Designing a minibinder against ribosomal RNA small subunit methyltransferase A

A tyrosine, the second of an adjacent pair on a target helix, stood out in the binding site on bacterial ribosomal RNA small subunit methyltransferase A. The site also offered several leucines, a proline and a number of charged side chains.

Target sequence: MNLLSVNEIKNLLDKYDSSPSKTMGQNFLIDDFTLNKIIEAAELNPKDTILEIGPGLGGLTKELAQKTKKIIAIEKDNAMVQILKETLKDYKNVEIIHGNALLDTNYSLPTHYKVVANIPYYITSPIIRKFLESANPPESMVLMVQKEVGQRICSSPPNMSLLSVSVQFYAKPKIISYISKKCFWPSPKVDSAIIKIIPFKKSEEISHEKFFKIVKSGFSQPRKQLANNFSKSLKINREKVNLWLLKNTTNPKQRAETLSIEDWKNLANSYQHP

Starting design, a 77-residue minibinder: MKSVEDMSEEELIEELKQLKEAFGNKFNEEFDIMFEFIEEKEAKGVDEEELKQPLRDFLRFFKEVYEHLQKKKKKKQ

Folding the sequences together gives this model.
């Protein structure tokens, strides 16, 4: 069975009374070159355990299974789970879990594992934080996301956003490749990106809660100056805000998008709540 | 209870605000990221459907997450 063939995909979906409109609007990868780029980015080892989120029809899952020790494949869509049982039946090292990757914890991960995922934009941050904040974070994550989302995650000053900060606080993201929308069936409206995220070693410098309190305050009105946003959101008088920013070598007239992760850490570490 | 497919842009944004409040302190960053997305797209003047579909997808997903967490809360009683 060639899971890169549109005709074979259509026949498989028909067999299970399913279609792209019934499979939660999924777009199936049909390009061998792109498949190989994902595999190369994952830097697979025969001893690896892979957590795959959103395996779809199992096309990538087959390639992962041939090159690794174990695959745990989590799929939310019931029709896809039933299809995966057929497409992956000959792979003894694949465990299929019908579940939600954000919510479910009913699987065991070894100390060393990698994540490969095709996930929607709106769960990228919570998925990253779930795995990076766990007692056992992954060695790396390879994600396929919408092109614009990948660009926002990987952005740098002066173009930072809440999304880029929420990822880069935990890890170093990198765009590996862009993927034409023509590499999918049905074709989506926009191109995609393959991104690789390598977690930092855990740091005890600052709590998540304190860090994001300051970051969210700075981004509260993205087009306004930091001094205005901090004064209004944190209810601190403007003069005290200016002194706090200058002490941290931050111009009070700067906007949140211009600050680096280190700038945010310095501000959060020096913040004194009255 | 109107389906997210039938909601106007204004209704979707209001539903987003209500769902954020229902979660309390959970997922605050994710909701704030979605609000940032809305603000950015509105400033660009994108087509209404280009704004609404990501909102529907987000709301569908997080409503399901919310229902799951409520079931866990009942089991602990």
């Amino acid at each position: 069975m060639n899971l890169l063939s549109v005709n074979e995909i259509k026949n498989l979906l028909d067999k299970y009374d399913s279609s792209p409109s019934k499979t939660m609007g999924q777009n199936f990868l049909i390009d061998d070159f792109t498949l190989n780029k994902i595999i190369e980015a994952a830097e697979l080892n025969p001893k690896d355990t892979i957590l795959e989120i959103g395996p779809g029809l199992g096309g990538l899952t087959k390639e992962l299974a041939q090159k690794t020790k174990k695959i745990i494949a989590i799929e939310k869509d019931n029709a896809m789970v039933q299809i995966l049982k057929e497409t992956l039946k000959d792979y003894k090292n694949v465990e299929i879990i019908h579940g939600n990757a954000l919510l479910d914890t009913n699987y065991s991960l070894p100390t060393h594992y990698k994540v490969v995922a095709n996930i929607p934009y709106y769960i990228t941050s919570p998925i990253i934080r779930k795995f990076l904040e766990s007692a056992n974070p992954p060695e790396s994550m390879v994600l396929m996301v919408q092109k614009e989302v990948g660009q926002r995650i990987c952005s740098s000053p002066p173009n930072m956003s809440l999304l880029s900060v929420s990822v880069q606080f935990y890890a170093k993201p990198k765009i590996i490749s862009y993927i034409s929308k023509k590499c999918f069936w049905p074709s989506p409206k926009v191109d995609s990106a393959i991104i690789k995220i390598i977690p930092f070693k855990k740091s005890e410098e600052i709590s998540h809660e304190k860090f994001f309190k300051i970051v969210k305050s700075g981004f509260s009105q993205p087009r306004k100056q930091l001094a205005n946003n901090f004064s209004k959101s944190l209810k601190i008088n403007r003069e005290k805000v200016n002194l706090w920013l200058l002490k941290n070598t931050t111009n009070p007239k700067q906007r949140a998008e211009t600050l680096s992760i280190e700038d945010w850490k310095n501000l959060a570490n020096s913040y004194q709540h009255p | 209870m109107k389906s997210v497919e039938d909601m106007s842009e204004e209704e979707l944004i209001e539903e987003l605000k209500q769902l954020k409040e229902a979660f309390g302190n959970k997922f605050n960053e994710e909701f704030d990221i979605m609000f940032e997305f809305i603000e950015e797209k509105e400033a660009k003047g994108v087509d209404e459907e280009e704004l609404k579909q990501p909102l529907r997808d987000f709301l569908r997903f997080f409503k399901e997450v919310y229902e799951h967490l409520q079931k866990k809360k009942k089991k602990k009683q």

The binder met the target mainly through its second and third helices. Helix 3 lay against that tyrosine, Y122, and against target L102 and L103, while helix 2 ran past target R129, L162, L163 and R152. All structures and changes in binding described here were computed, and none was measured. Each variant was made from the best design so far, called the working design, and compared with it.

1. E30A+F61M came out far behind the starting design in the prediction. Binder E30, on helix 2, had rested on target P126 and formed a salt bridge with R129, while binder F61, on helix 3, had fitted among target N100, L102, Y122 and I123. Alanine has no charge to offer, and methionine replaces a flat ring with a flexible chain. The variant could not be placed reliably on the target, and either loss might have been responsible.

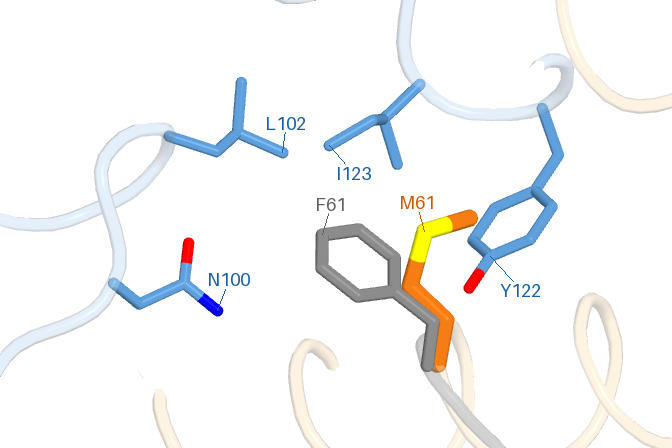
F61M laid onto the earlier design's pose, with the old side chain gray, the new one orange and target N100, L102, Y122 and I123 blue. Only one of the repeated predictions is pictured each time, with dashes for its possible hydrogen bonds; the discussion ignores those that don't recur across predictions.

2. N28Y+F61Q was predicted to be severely damaging. Binder N28, on helix 2, had only grazed target K216, and tyrosine added considerable bulk there. Glutamine put a polar amide where the F61 ring had met a largely nonpolar patch. That seemed the likelier cause, but with two substitutions and no dependable model of the complex, it remained an inference.

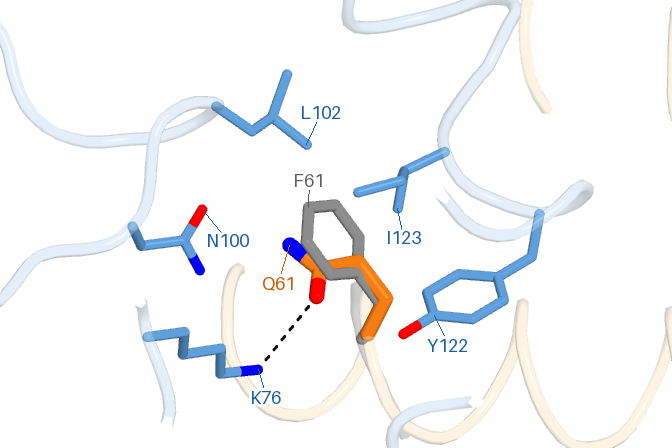
F61Q among target K76, N100, L102, Y122 and I123.

3. E39D+Q53E came out about level in the prediction and was not kept. Shortening binder E39 on helix 2 removed a faint contact with target P222, and position 53 on helix 3 had no lasting partner as either glutamine or glutamate. Binder F61 also lost its contact with target N100. The pair was probably tolerated because neither original side chain had contributed much.

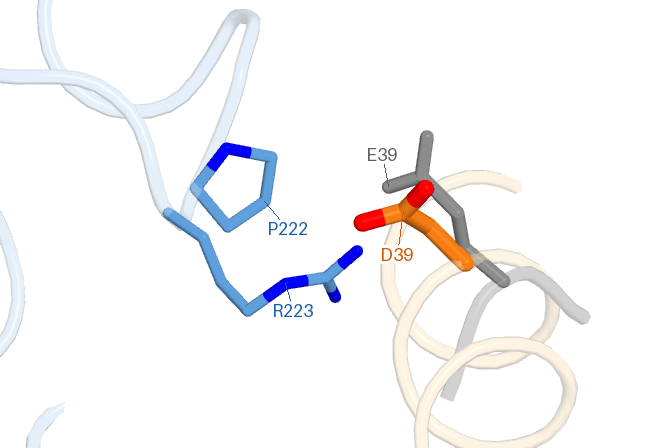
E39D beside target P222 and R223.

4. E30V alone fell far behind in the prediction, leaving the starting design in place. Valine is short, branched and uncharged, so it could not reproduce the glutamate's salt bridge to target R129, and it is also less suited to a helix. No trustworthy bound structure emerged to separate these effects, but the loss could be assigned to binder position 30.

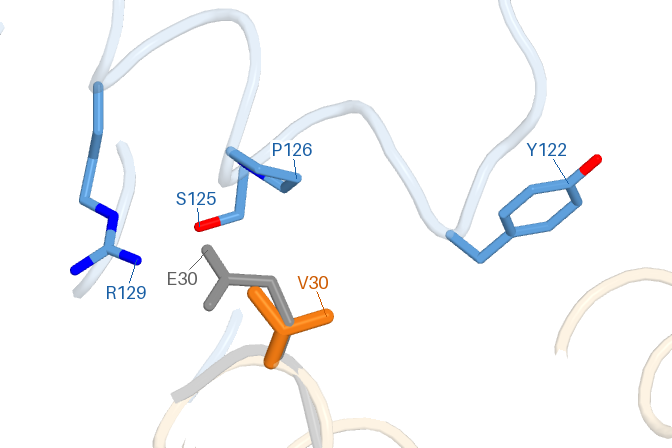
E30V laid onto the earlier design's pose, with target Y122, S125, P126 and R129.

5. I33L+F58I was predicted to be damaging and was set aside. Binder residue 33, on helix 2, still lay against target L162 and L163, and residue 58, on helix 3, still met target Y122. Elsewhere, binder F37 gained contact with target V149, but E29 stopped packing against target R129, and the salt bridges from binder E30 to R129 and binder K41 to E148 disappeared. Reshaping these nonpolar side chains may have shifted how the helices sat.

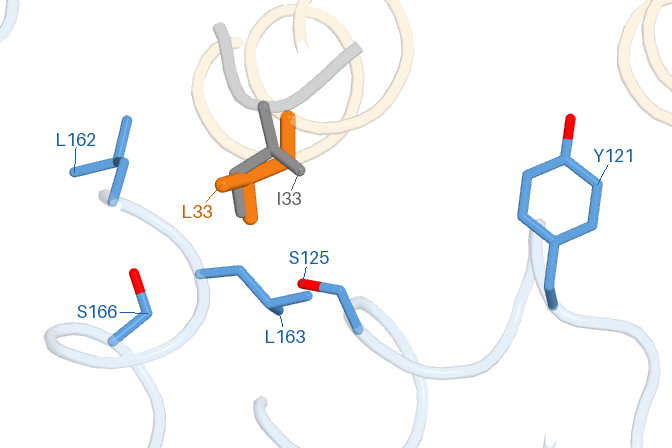
I33L with target Y121, S125, L162, L163 and S166.

6. E29I came out ahead in the prediction. Near the start of binder helix 2, the glutamate had lain against target R129 and K216 and paired with the charge of R129. Isoleucine gave up that salt bridge, kept both packing contacts and added target F212. An aromatic ring and the hydrocarbon stems of two basic residues apparently made a better home for a nonpolar side chain. E29I entered the working design.

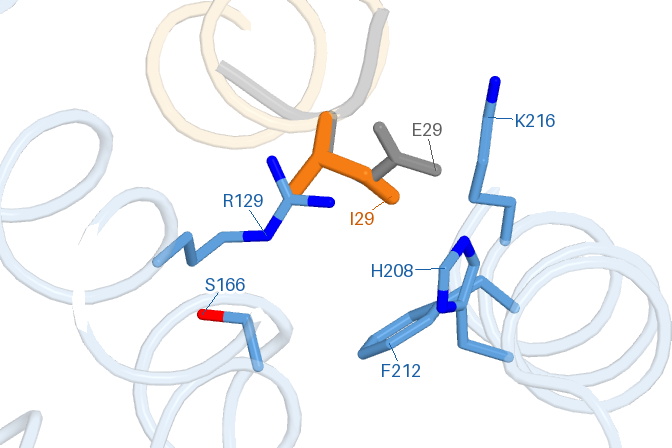
E29I with target R129, S166, H208, F212 and K216.

7. With I33T+E40Q, the prediction dropped far behind the new working design. Threonine, smaller and more polar than binder I33, lost the close fit against target L162 and L163, only brushing Y121, R152 and L163. Glutamine at position 40, further along helix 2, removed a negative charge near target E148, but any relief was outweighed. Binder D32 also lost its salt bridge to target K216. Poorer cover of the leucines was a plausible cause, though it was not isolated.

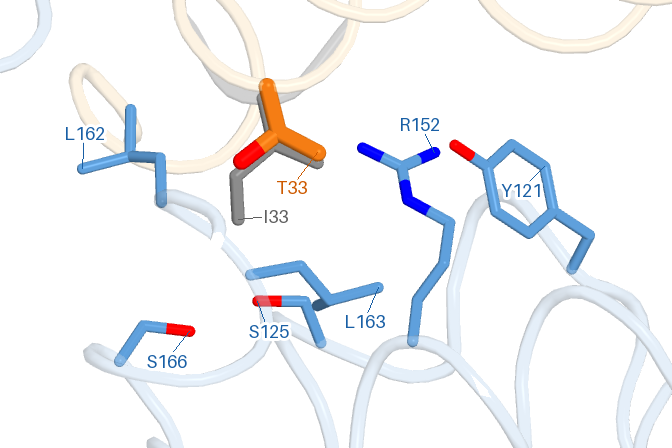
I33T with target residues including Y121, R152, L162 and L163.

8. R60A+F62I came out behind in the prediction and was dropped. On helix 3, binder R60 had leaned on target T23 and binder F62 on target P126, and neither smaller replacement stayed in touch with the target. New contacts, from binder E39 to target R223 and binder P54 to target Y121, apparently did not make up for the lost reach.

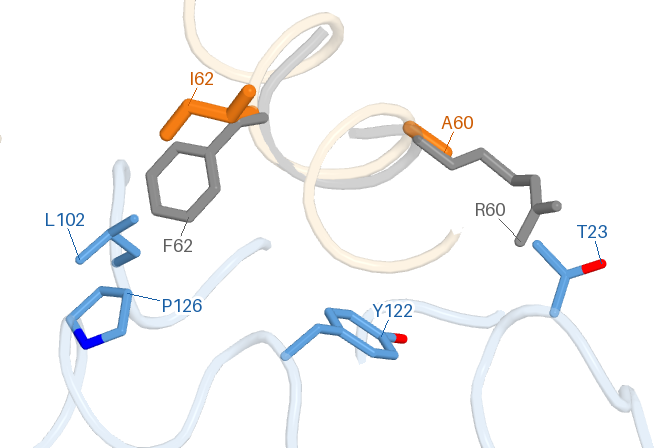
R60A+F62I with target T23, L102, Y122 and P126.

9. F37P+F61M was predicted to be very damaging. Binder F37 had made only glancing contact with target Y121 and R152, but it sat within helix 2, where proline would be expected to disrupt backbone hydrogen bonding. Methionine again removed the ring that had met target L102, Y122 and I123. The complex could not be modelled with confidence, and either substitution could have accounted for that.

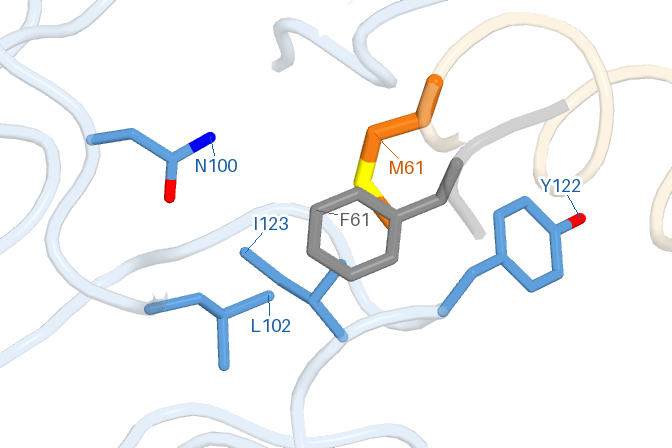
F61M with target N100, L102, Y122 and I123.

10. E30V+H68M landed far behind the working design in the prediction, with no reliable placement on the target. Binder E30 had been hydrogen bonding to target S125 as well as meeting P126 and R129, and binder H68, on helix 3, had rested on target L103. Since E30V had been very damaging alone in variant 4, it probably sufficed here, leaving the effect of H68M unknown.

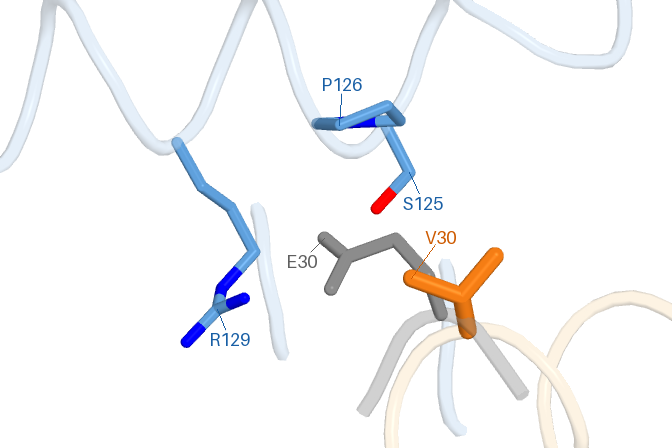
E30V laid onto the earlier design's pose, with target S125, P126 and R129.

11. E39D+A43Y was predicted to be advantageous. Both positions lay late in binder helix 2, facing a target loop. Aspartate kept the contact with target P222 and added a salt bridge to R223, while tyrosine lay against that arginine, which alanine had scarcely reached. An acid and an aromatic ring suit arginine's charged, flat end. E39D had brought no evident gain in variant 3, but the background and partner substitution differed, so neither could take sole credit. Both joined the working design.

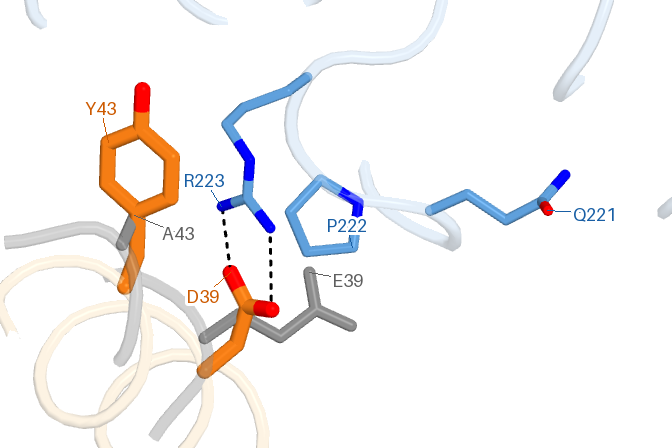
E39D+A43Y beside target Q221, P222 and R223.

12. F37E+P54K moved ahead in the prediction. On helix 2, binder residue 37 traded contact with target Y121 for packing and a salt bridge with R152, despite the like charge of E148 nearby. On helix 3, where proline had made no lasting contact, lysine lay along target Y121, hydrogen bonded to Q146 and paired with E148. Binder E36 gained a salt bridge to target R152, F58 reached target Y121, and F61 replaced F62 against target P126. Better charge matching may have helped, as may removing a helical proline. Both substitutions were carried forward.

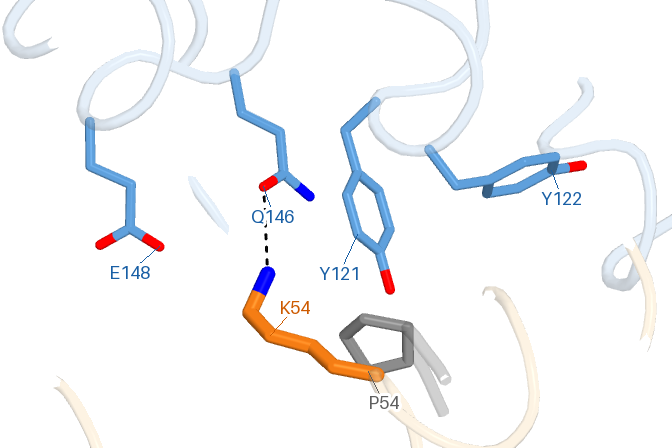
P54K with target Y121, Y122, Q146 and E148.

13. N28S+Q53E came out behind in the prediction and was not adopted. Serine preserved the hydrogen bond from binder position 28 to target K216, while glutamate at 53 lost a marginal contact with target Y121. Binder D57 lost its hydrogen bond and packing with Y121, and binder E36 its packing against target L162, although binder F27 and E30 gained contacts with target P126 and S125, respectively. These mixed changes did not clearly explain the result.

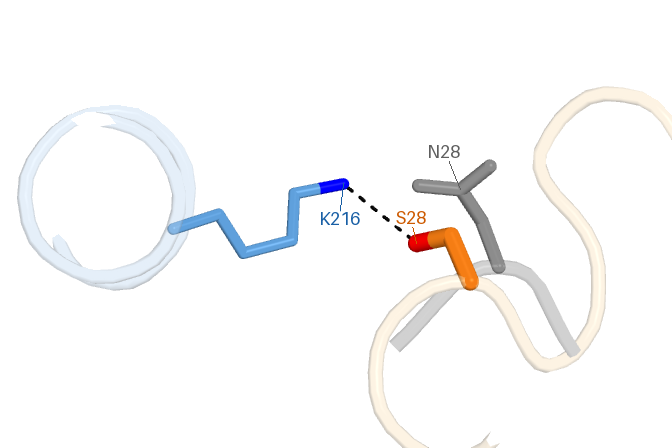
N28S beside target K216.

14. F58Y was predicted to be severely damaging, and the working design stood. The phenylalanine on binder helix 3 had nestled against target Y121 and Y122. Tyrosine added only a hydroxyl, yet no credible bound arrangement was found. The position may have lacked either room for that group or a hydrogen bond partner for it.

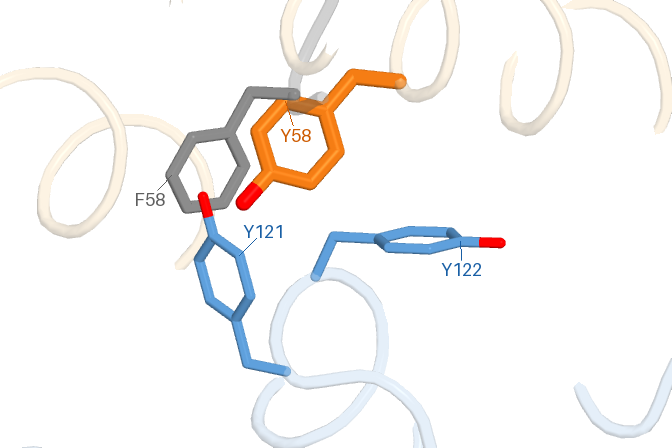
F58Y with target Y121 and Y122.

The best design overall was variant 12, which carried E29I+F37E+E39D+A43Y+P54K. It came out far ahead of the starting design in the prediction, and its interface was modelled with confidence.

Final sequence: MKSVEDMSEEELIEELKQLKEAFGNKFNIEFDIMFEEIDEKEYKGVDEEELKQKLRDFLRFFKEVYEHLQKKKKKKQ

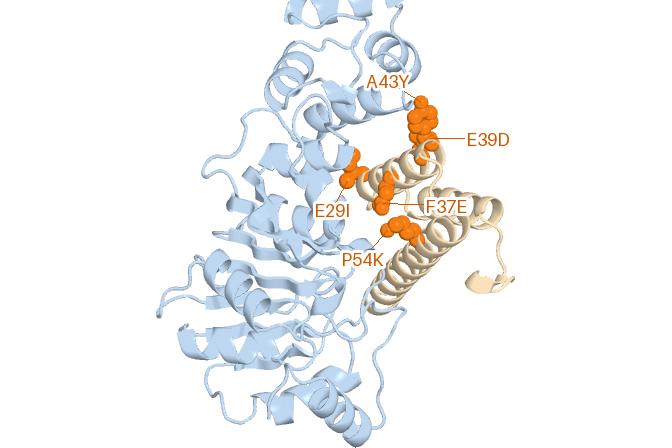
The whole final complex, with the target pale blue, the binder pale orange and the side chains that differ from the start as orange spheres.

Against this target, the predictions favored close nonpolar packing bordered by matched charges. On binder helix 2, that meant isoleucine at 29 against target F212, glutamate at 30 for target R129, and isoleucine at 33 against target L162 and L163. The best design also set acids at 32 toward target K216 and at 36, 37 and 40 toward target R152, and met target R223 with aspartate at 39 and tyrosine at 43. On helix 3, it used lysine at 54 toward target Q146 and E148, aspartate at 57 and phenylalanines at 58 and 61 around the target's tyrosine pair, and valine at 65 and histidine at 68 against target L103.

The predictions most clearly disfavored valine at binder position 30 and tyrosine at 58, each tested alone. From paired substitutions, and so less certainly, they also argued against replacing F61 or I33, trimming R60 and F62, or putting proline within helix 2.